Tuning a minibinder against a manganese transport regulator

The starting design is a helical minibinder of 85 residues, set against a manganese transport regulator from the Terrabacteria group. Every structure here is a prediction, and every verdict on binding is drawn from those structures, with nothing measured.

Target sequence, possibly one domain of the protein: MTKSSEDYLEAIYELAGSENKPVRSVDIADKLGVSRPSVNNALNILKKEQMVVQEPYGAISLTCQGQLYGQSIYGRHMTLFNFLHLVLGVDPETAEEEACEIEHTVSEDTIRRWREFTDKQLAG

Starting binder: SSYAKYMAKEMEQARKALRRFRASGGSEEEFEELKDDLQYALYVMYKYGAADEAQELLDRVDDADGAELEEIFREAQELLERILQ

Predicted structure:
């Protein structure tokens, strides 16, 4: 999975919510600030990778595999966001942007250690 | 409750599209956006609310002109209110 594809899958995961509701391509474009053609290209890749399936009226939904992978990516993002914002005091908008940039560059072992540290600091 | 908020959100998007359509003087671009957003709001009501009533409205959308879309919008809003009671 590429960095770009992971960002799309994470956005879809957040939009689908816990009930895994269908997600419109227009809502993905709005959330990520990207063009409709870019979203359509990303969705074709995600369909090929069996992360999403087509729904009526221009929407998609996550497969079981897509939900699990999206949940993993979202967990990494939230770990970094919580560390930056809640532990270091970085403003929310900056913490969100920097979490997105960092989450693709660190190993799973580093994220696990980061999570353990962050959780300990917030549990206080 | 989550589906209630989802239906309401999609109906609100359709209402915003209707406002843009009216403000544009009925432009083709805003007409297609209204049609798309109204169809999706009705699809969500079909899936999570009142399938038969939503389907009847969906059947009317494809061939609707602007005046018909506004009428279907009002009926969709009334349907949503009944679903959420």
């Amino acid at each position: 999975m590429t960095k770009s594809s992971e960002d799309y899958l994470e956005a879809i995961y957040e939009l689908a919510g816990s009930e895994n509701k269908p997600v419109r391509s227009v809502d993905i474009a709005d959330k990520l600030g990207v063009s409709r053609p870019s979203v359509n290209n990303a969705l074709n890749i995600l369909k090929k990778e069996q992360m999403v399936v087509q729904e009526p009226y221009g929407a998609i939904s996550l497969t079981c595999q897509g939900q699990l992978y999206g949940q993993s990516i979202y967990g990494r993002h939230m770990t970094l966001f919580n560390f930056l914002h809640l532990v270091l005091g970085v403003d929310p908008e900056t913490a969100e942007e920097e979490a997105c940039e960092i989450e693709h560059t660190v190993s799973e072992d580093t994220i696990r250690r980061w999570r353990e540290f962050t959780d300990k600091q917030l549990a206080g | 409750s989550s589906y209630a908020k989802y239906m309401a959100k999609e109906m609100e998007q359709a209402r915003k599209a209707l406002r843009r359509f009216r403000a544009s003087g009925g432009s083709e671009e805003e007409f297609e956006e209204l049609k798309d957003d109204l169809q999706y709001a009705l699809y969500v009501m079909y899936k999570y609310g009142a399938a038969d009533e939503a389907q009847e409205l969906l059947d009317r959308v494809d061939d609707a002109d602007g005046a018909e879309l506004e009428e279907i919008f009002r009926e969709a809003q009334e349907l949503l209110e009944r679903i959420l009671q």

The binder rests mainly on its first two helices. From helix 1, S2, Y3 and Y6 meet the target loop at E19, K21 and P22, while K9 and E10 pair with the target's D27 and R24. From helix 2, D37 and Y40 also reach R24, and Y48 touches P22. Q39, Y43 and K47 face a second target stretch running from E55 to A59.

Each round mutates the working design, the best so far, and is compared with it.

Round 1. Y6→F/E10→K/D37→S. Y6 lies against the target's K21 and hydrogen-bonds to the P22 backbone, while E10 and D37 both form salt bridges with the target's R24. The variant ranks far lower, and the model cannot place it with confidence. Removing both acids and putting a lysine near the positive arginine is a plausible cause.

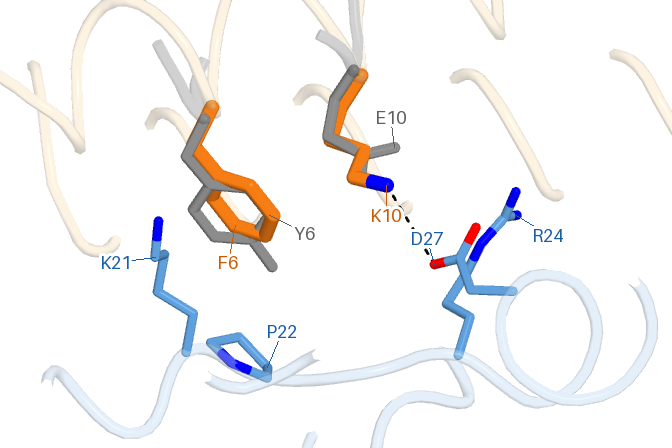
Y6→F and E10→K near target K21, P22, R24 and D27, with old side chains in gray, new ones in orange and target residues in blue. These views use one predicted model apiece and draw its polar contacts as dashes; only those that persist from model to model count as bonds in the text.

Round 2. Y6→F/D36→S/Y48→L. Y6 contacts the target's K21 and P22, D36 only grazes R24, and Y48 rests on P22. The set is predicted to be tolerated, with no real gain, and is not kept. F6 gives up the hydrogen bond but covers K21 and P22, and L48 still meets the proline. The binder's Y40 and Y43 pick up contacts, perhaps offsetting the salt bridges lost by K9 and E10.

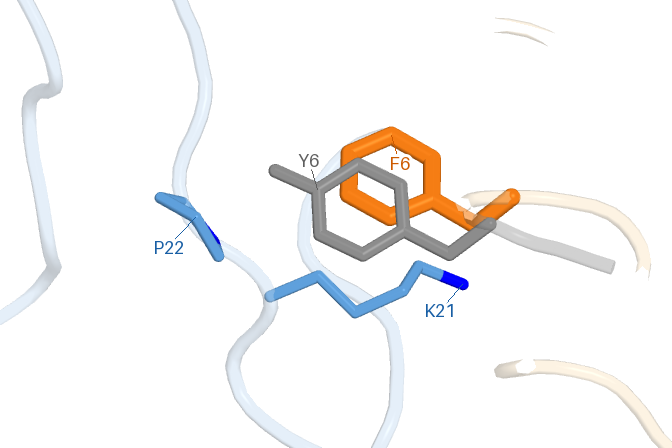
Y6→F beside target K21 and P22.

Round 3. Y40→W/K47→Y/Y48→I. Y40 sits on the target's R24 and A59, K47 pairs with E55, and Y48 touches P22. By the model, this variant is much less likely to bind. No reliable pose emerges. Tryptophan may be too bulky between the two target stretches, though the loss of the lysine's charge could also matter.

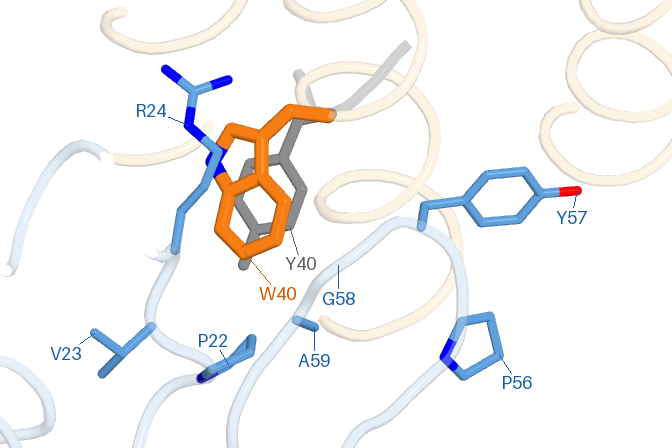
Y40→W among target P22, V23, R24, Y57 and A59.

Round 4. D37→Q/Y40→V/K47→M. These replace the binder's salt bridges to R24 and E55, along with the ring that covers R24 and A59. Predicted affinity is far lower, and the binder's placement becomes uncertain. Neutral side chains cannot supply the charge pairs, and valine probably falls short of the surface that tyrosine reaches.

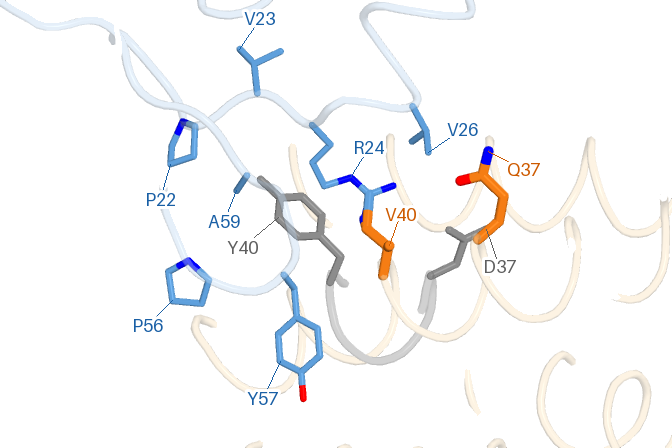
Y40→V and D37→Q near target P22, R24 and A59.

Round 5. E10→N/R22→I/E33→D. E10 bridges to the target's R24 but also lies near the like-charged D27. The binder's R22 and E33 make no lasting contact. The ranking hardly moves, and the working design stays. N10 merely brushes R24, so the salt bridge looks dispensable, perhaps because repulsion from D27 had been cancelling its benefit.

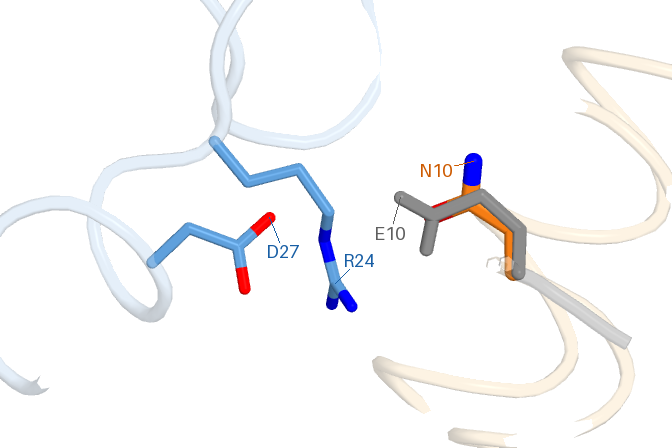
E10→N beside target R24 and D27.

Round 6. A4→D. This helix 1 alanine has no regular contact with the target. The mutation is predicted to be neutral and is left behind. The aspartate finds no partner either, which fits the lack of change.

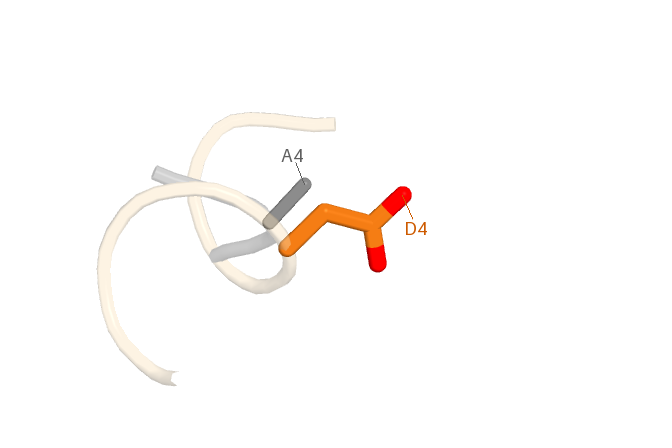
A4→D, with no target residue close enough to draw.

Round 7. K9→L/K47→M/L58→I. The lysines pair with the target's D27 and E55, and L58, on helix 3, lightly touches Y57. The result is a much poorer predicted binder, with no dependable pose. Two acidic target residues losing their partners to hydrocarbon-rich side chains may explain it, but the three mutations cannot be separated.

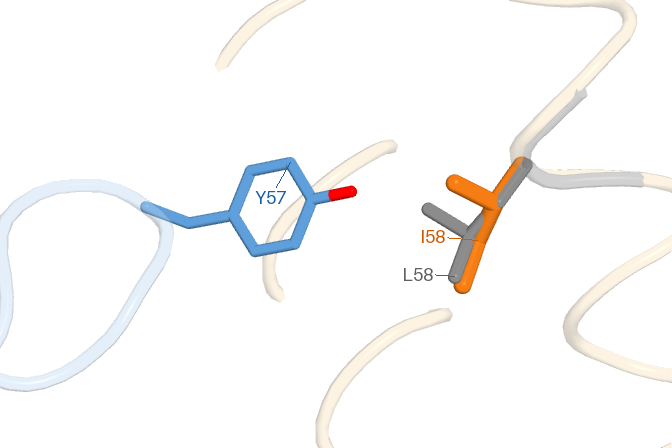
L58→I near target Y57, laid onto the earlier design's pose.

Round 8. Q39→W. The helix 2 glutamine leans against the target's Y57. This single mutation is predicted to be severely damaging, leaving the complex without a trustworthy arrangement. An aromatic neighbor for a tyrosine can look attractive, but there may be no room here for tryptophan's rigid double ring.

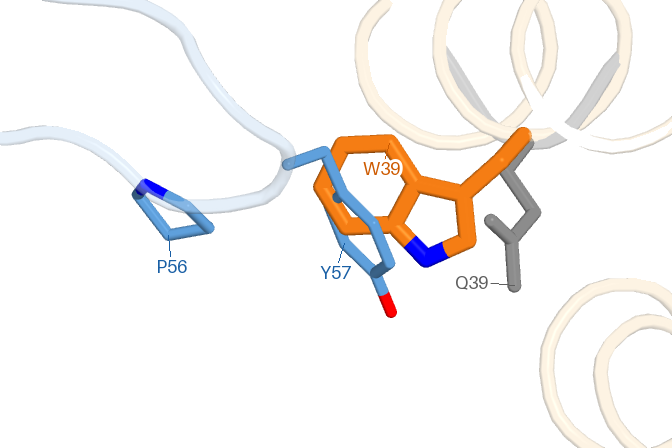
Q39→W by target P56 and Y57, laid onto the earlier design's pose.

Round 9. Y3→E/D37→I/Y43→K. Y3 lies on the target's E19 and K21, and D37 pairs with R24. Y43 hydrogen-bonds to E55 while covering P56 and Y57. The variant falls far down the ranking and has no settled position on the target. Lysine could in principle pair with E55, but it lacks a flat face for P56 and Y57, and the other two mutations also remove contacts.

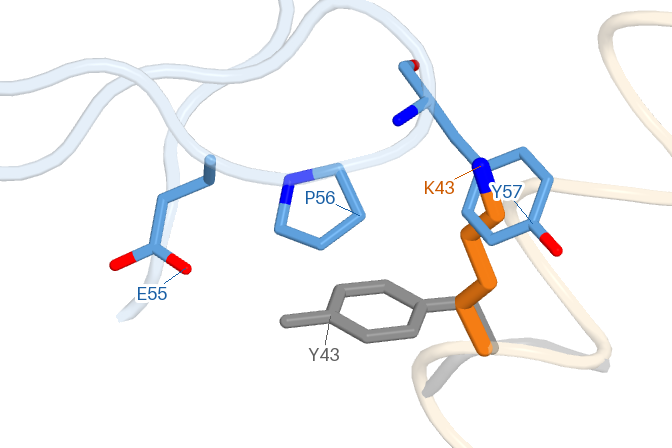
Y43→K near target E55, P56 and Y57, laid onto the earlier design's pose.

Round 10. Y3→I. The tyrosine, near the start of helix 1, rests against the target's E19 and K21. The variant ranks higher and becomes the working design. Isoleucine touches the same residues, so the contacts alone do not explain the gain. A compact hydrophobic group may fit better against the carbon portions of those charged side chains.

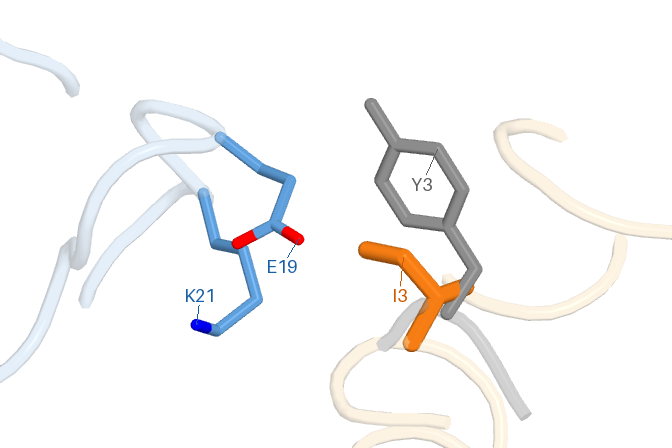
Y3→I beside target E19 and K21.

Round 11. I3→Y/Y6→D/Y43→Q. I3 and Y6 cover the target loop from E19 to P22, and Y43 spans E55 to Y57. Predicted affinity drops sharply, and the model offers no convincing pose. Tyrosine at position 3 was compatible with the starting complex, so suspicion falls on replacing the rings at 6 and 43 with smaller polar groups.

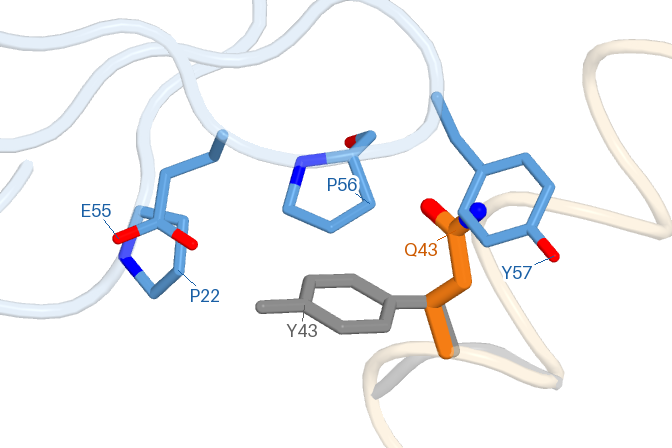
Y43→Q near target P22, E55, P56 and Y57, laid onto the earlier design's pose.

Round 12. I3→R/Q39→M/Y48→F. I3 contacts the target's E19 and K21, Q39 contacts Y57, and Y48 contacts P22. This is a poorer predicted binder, and it is dropped. R3 forms a salt bridge with E19 but leaves K21, M39 hardly reaches Y57, and F48 moves to E19 and K21. The binder's Y6 also loses its hydrogen bond to P22, and K9 its pairing with D27. The interface appears to shift, and its new contacts do not seem to repay the losses.

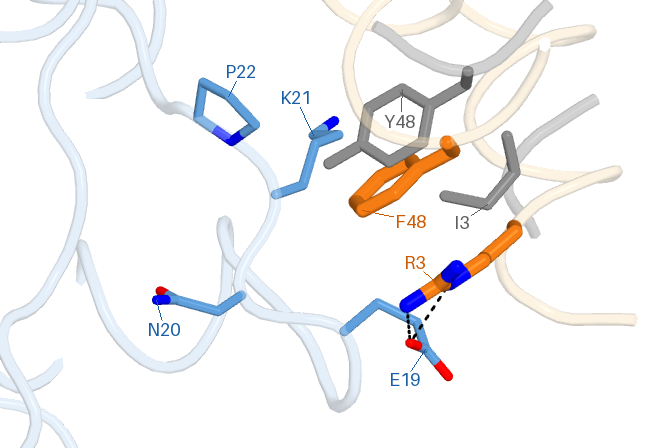
Y48→F and I3→R near target E19, N20, K21 and P22.

Round 13. Y43→A/Y48→M/L58→E. Y43 and, in the current working design, L58 both lie against the target's Y57, while Y48 meets P22. The model rates the variant far less likely to bind and cannot position it reliably. Alanine removes a ring and glutamate adds a charge, which probably strips Y57 of much of its nonpolar cover.

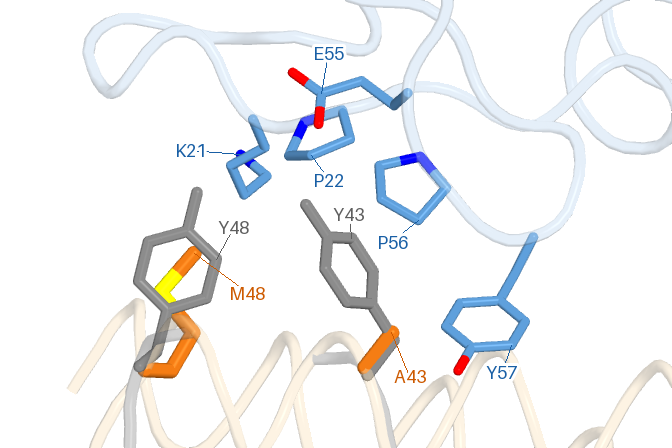
Y43→A and Y48→M near target P22, E55, P56 and Y57, laid onto the earlier design's pose.

Round 14. E10→Q/Q39→M/Y40→K. E10 and Y40 both engage the target's R24, and Q39 touches Y57. The combination is predicted to be very damaging, with no credible pose. A neutral amide at 10 and methionine at 39 have each appeared in a well-defined complex. That points toward K40, which trades a ring for a positive charge beside the arginine.

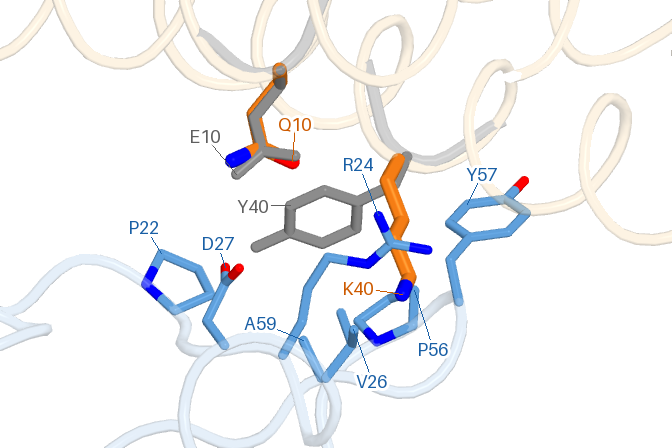
Y40→K and E10→Q near target R24, D27 and A59, laid onto the earlier design's pose.

Round 15. I83→V. This residue sits in helix 4 and has no sustained contact with the target. Predicted affinity is about the same, so the working design is unchanged. Valine is a conservative replacement and likewise stays out of the interface.

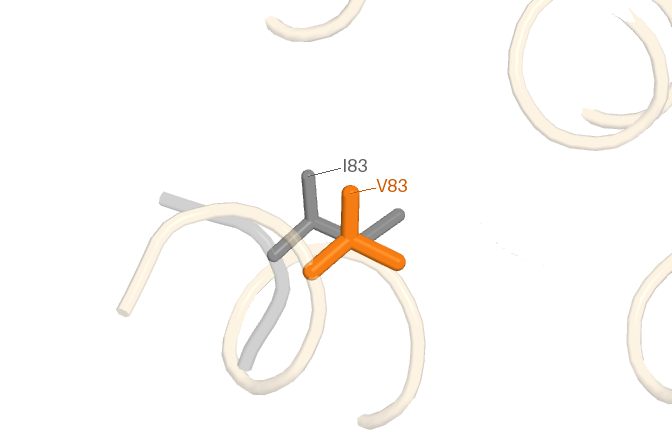
I83→V, with no target residue within drawing range.

Round 16. E10→I/E30→A/Y40→F. E10 sits between the target's R24 and D27, E30 makes no stable contact, and Y40 covers R24 and A59. The set is predicted to be advantageous, and all three mutations carry forward. F40 now reaches P22 and V23 as well, and the binder's Y43 extends over E55 and A59. K47 leaves P22 and pairs with E55 as it did at the start, while K9 loses its bridge to D27. I10 has no consistent contact but removes the acid near D27. Dropping the hydroxyl may let the ring at 40 settle more snugly, though no variant tests that alone.

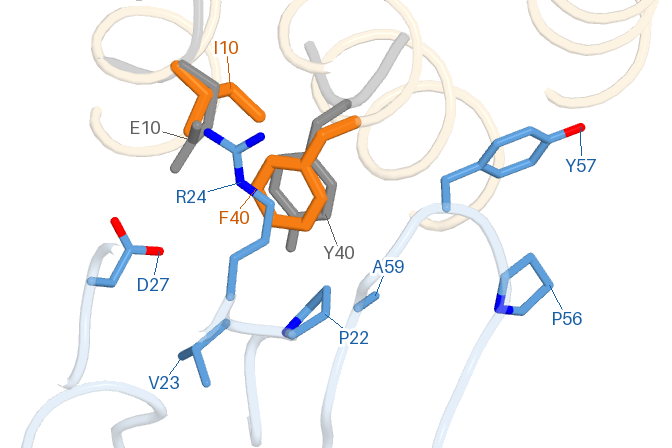
Y40→F and E10→I among target P22, V23, R24, D27 and A59.

Round 17. Q13→D/V44→L/Y46→K. Q13 only skims the target's R24 and D27, V44 just reaches P22, and Y46 has no regular partner. The variant is a better predicted binder and takes over as the working design. D13 forms a salt bridge with R24, and the longer L44 lies against P22, while K46 stays out of contact. The binder's I10 now meets R24 and K47 returns to P22. The added charge pair and fuller packing probably outweigh a new close approach of K9 to the positive R24, but their shares are unknown.

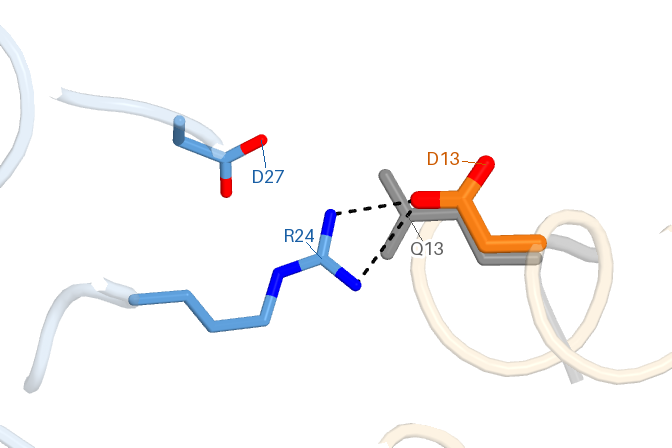
Q13→D beside target R24 and D27.

Round 18. F40→Q/Y43→H/L58→F. F40 covers the target's P22, V23, R24 and A59, Y43 spans E55, P56, Y57 and A59, and L58 touches Y57. The variant ranks much lower, has no well-defined pose and is discarded. Glutamine and histidine offer less nonpolar surface at the center of the interface, and phenylalanine at 58 may crowd Y57.

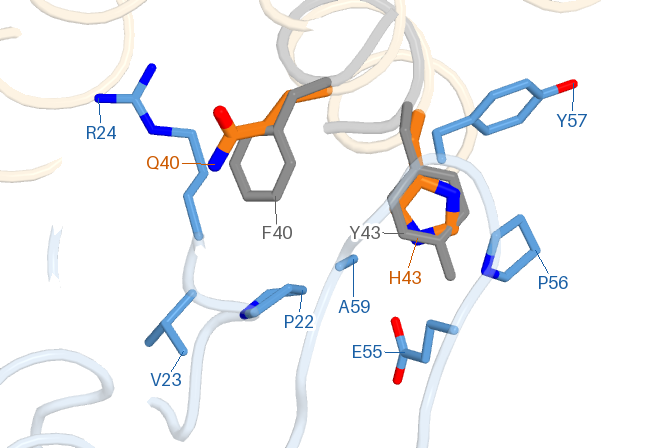
Y43→H and F40→Q near target P22, R24, E55, Y57 and A59, laid onto the earlier design's pose.

The best design overall comes from round 17 and carries Y3→I/E10→I/Q13→D/E30→A/Y40→F/V44→L/Y46→K. It ranks far higher than the start, and its interface is predicted with confidence.

Final binder: SSIAKYMAKIMEDARKALRRFRASGGSEEAFEELKDDLQFALYLMKKYGAADEAQELLDRVDDADGAELEEIFREAQELLERILQ

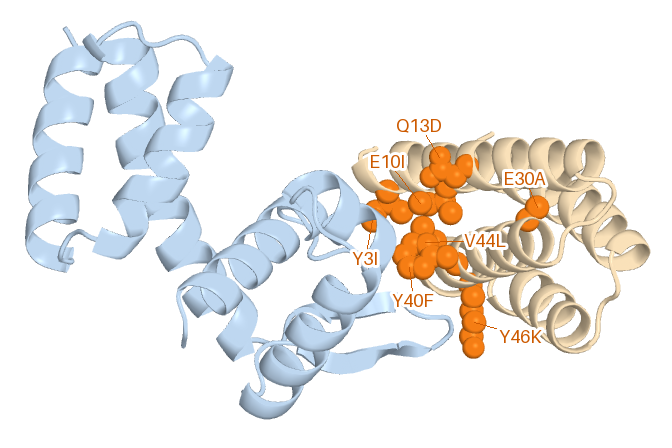
The final complex, with the target in pale blue, the binder in pale orange and side chains that differ from the start as orange spheres.

For this target, the predictions favor an aromatic core on helix 2. The binder's F40 covers the target's P22 to R24 and A59, and Y43 lies along E55, P56 and Y57 with a hydrogen bond to E55. Around the target's E19, K21 and P22, they favor nonpolar packing from I3, a ring at 6, L44 and Y48, with S2 hydrogen-bonding to E19.

The target's R24 is best served in these models by aspartates at binder positions 13 and 37, with an uncharged residue at 10, near D27. In the final design, K9 and K47 pair with the target's D27 and E55, while Q39 and L58 flank Y57.

The predictions argue most directly against tryptophan at 39. They also disfavor a positive charge at 10 or 40, anything but phenylalanine or tyrosine among the residues tried at 40, and replacing D37, Y43 or K47, although those warnings all come from combined mutations. Lone changes away from the interface, at 4 and 83, make little predicted difference.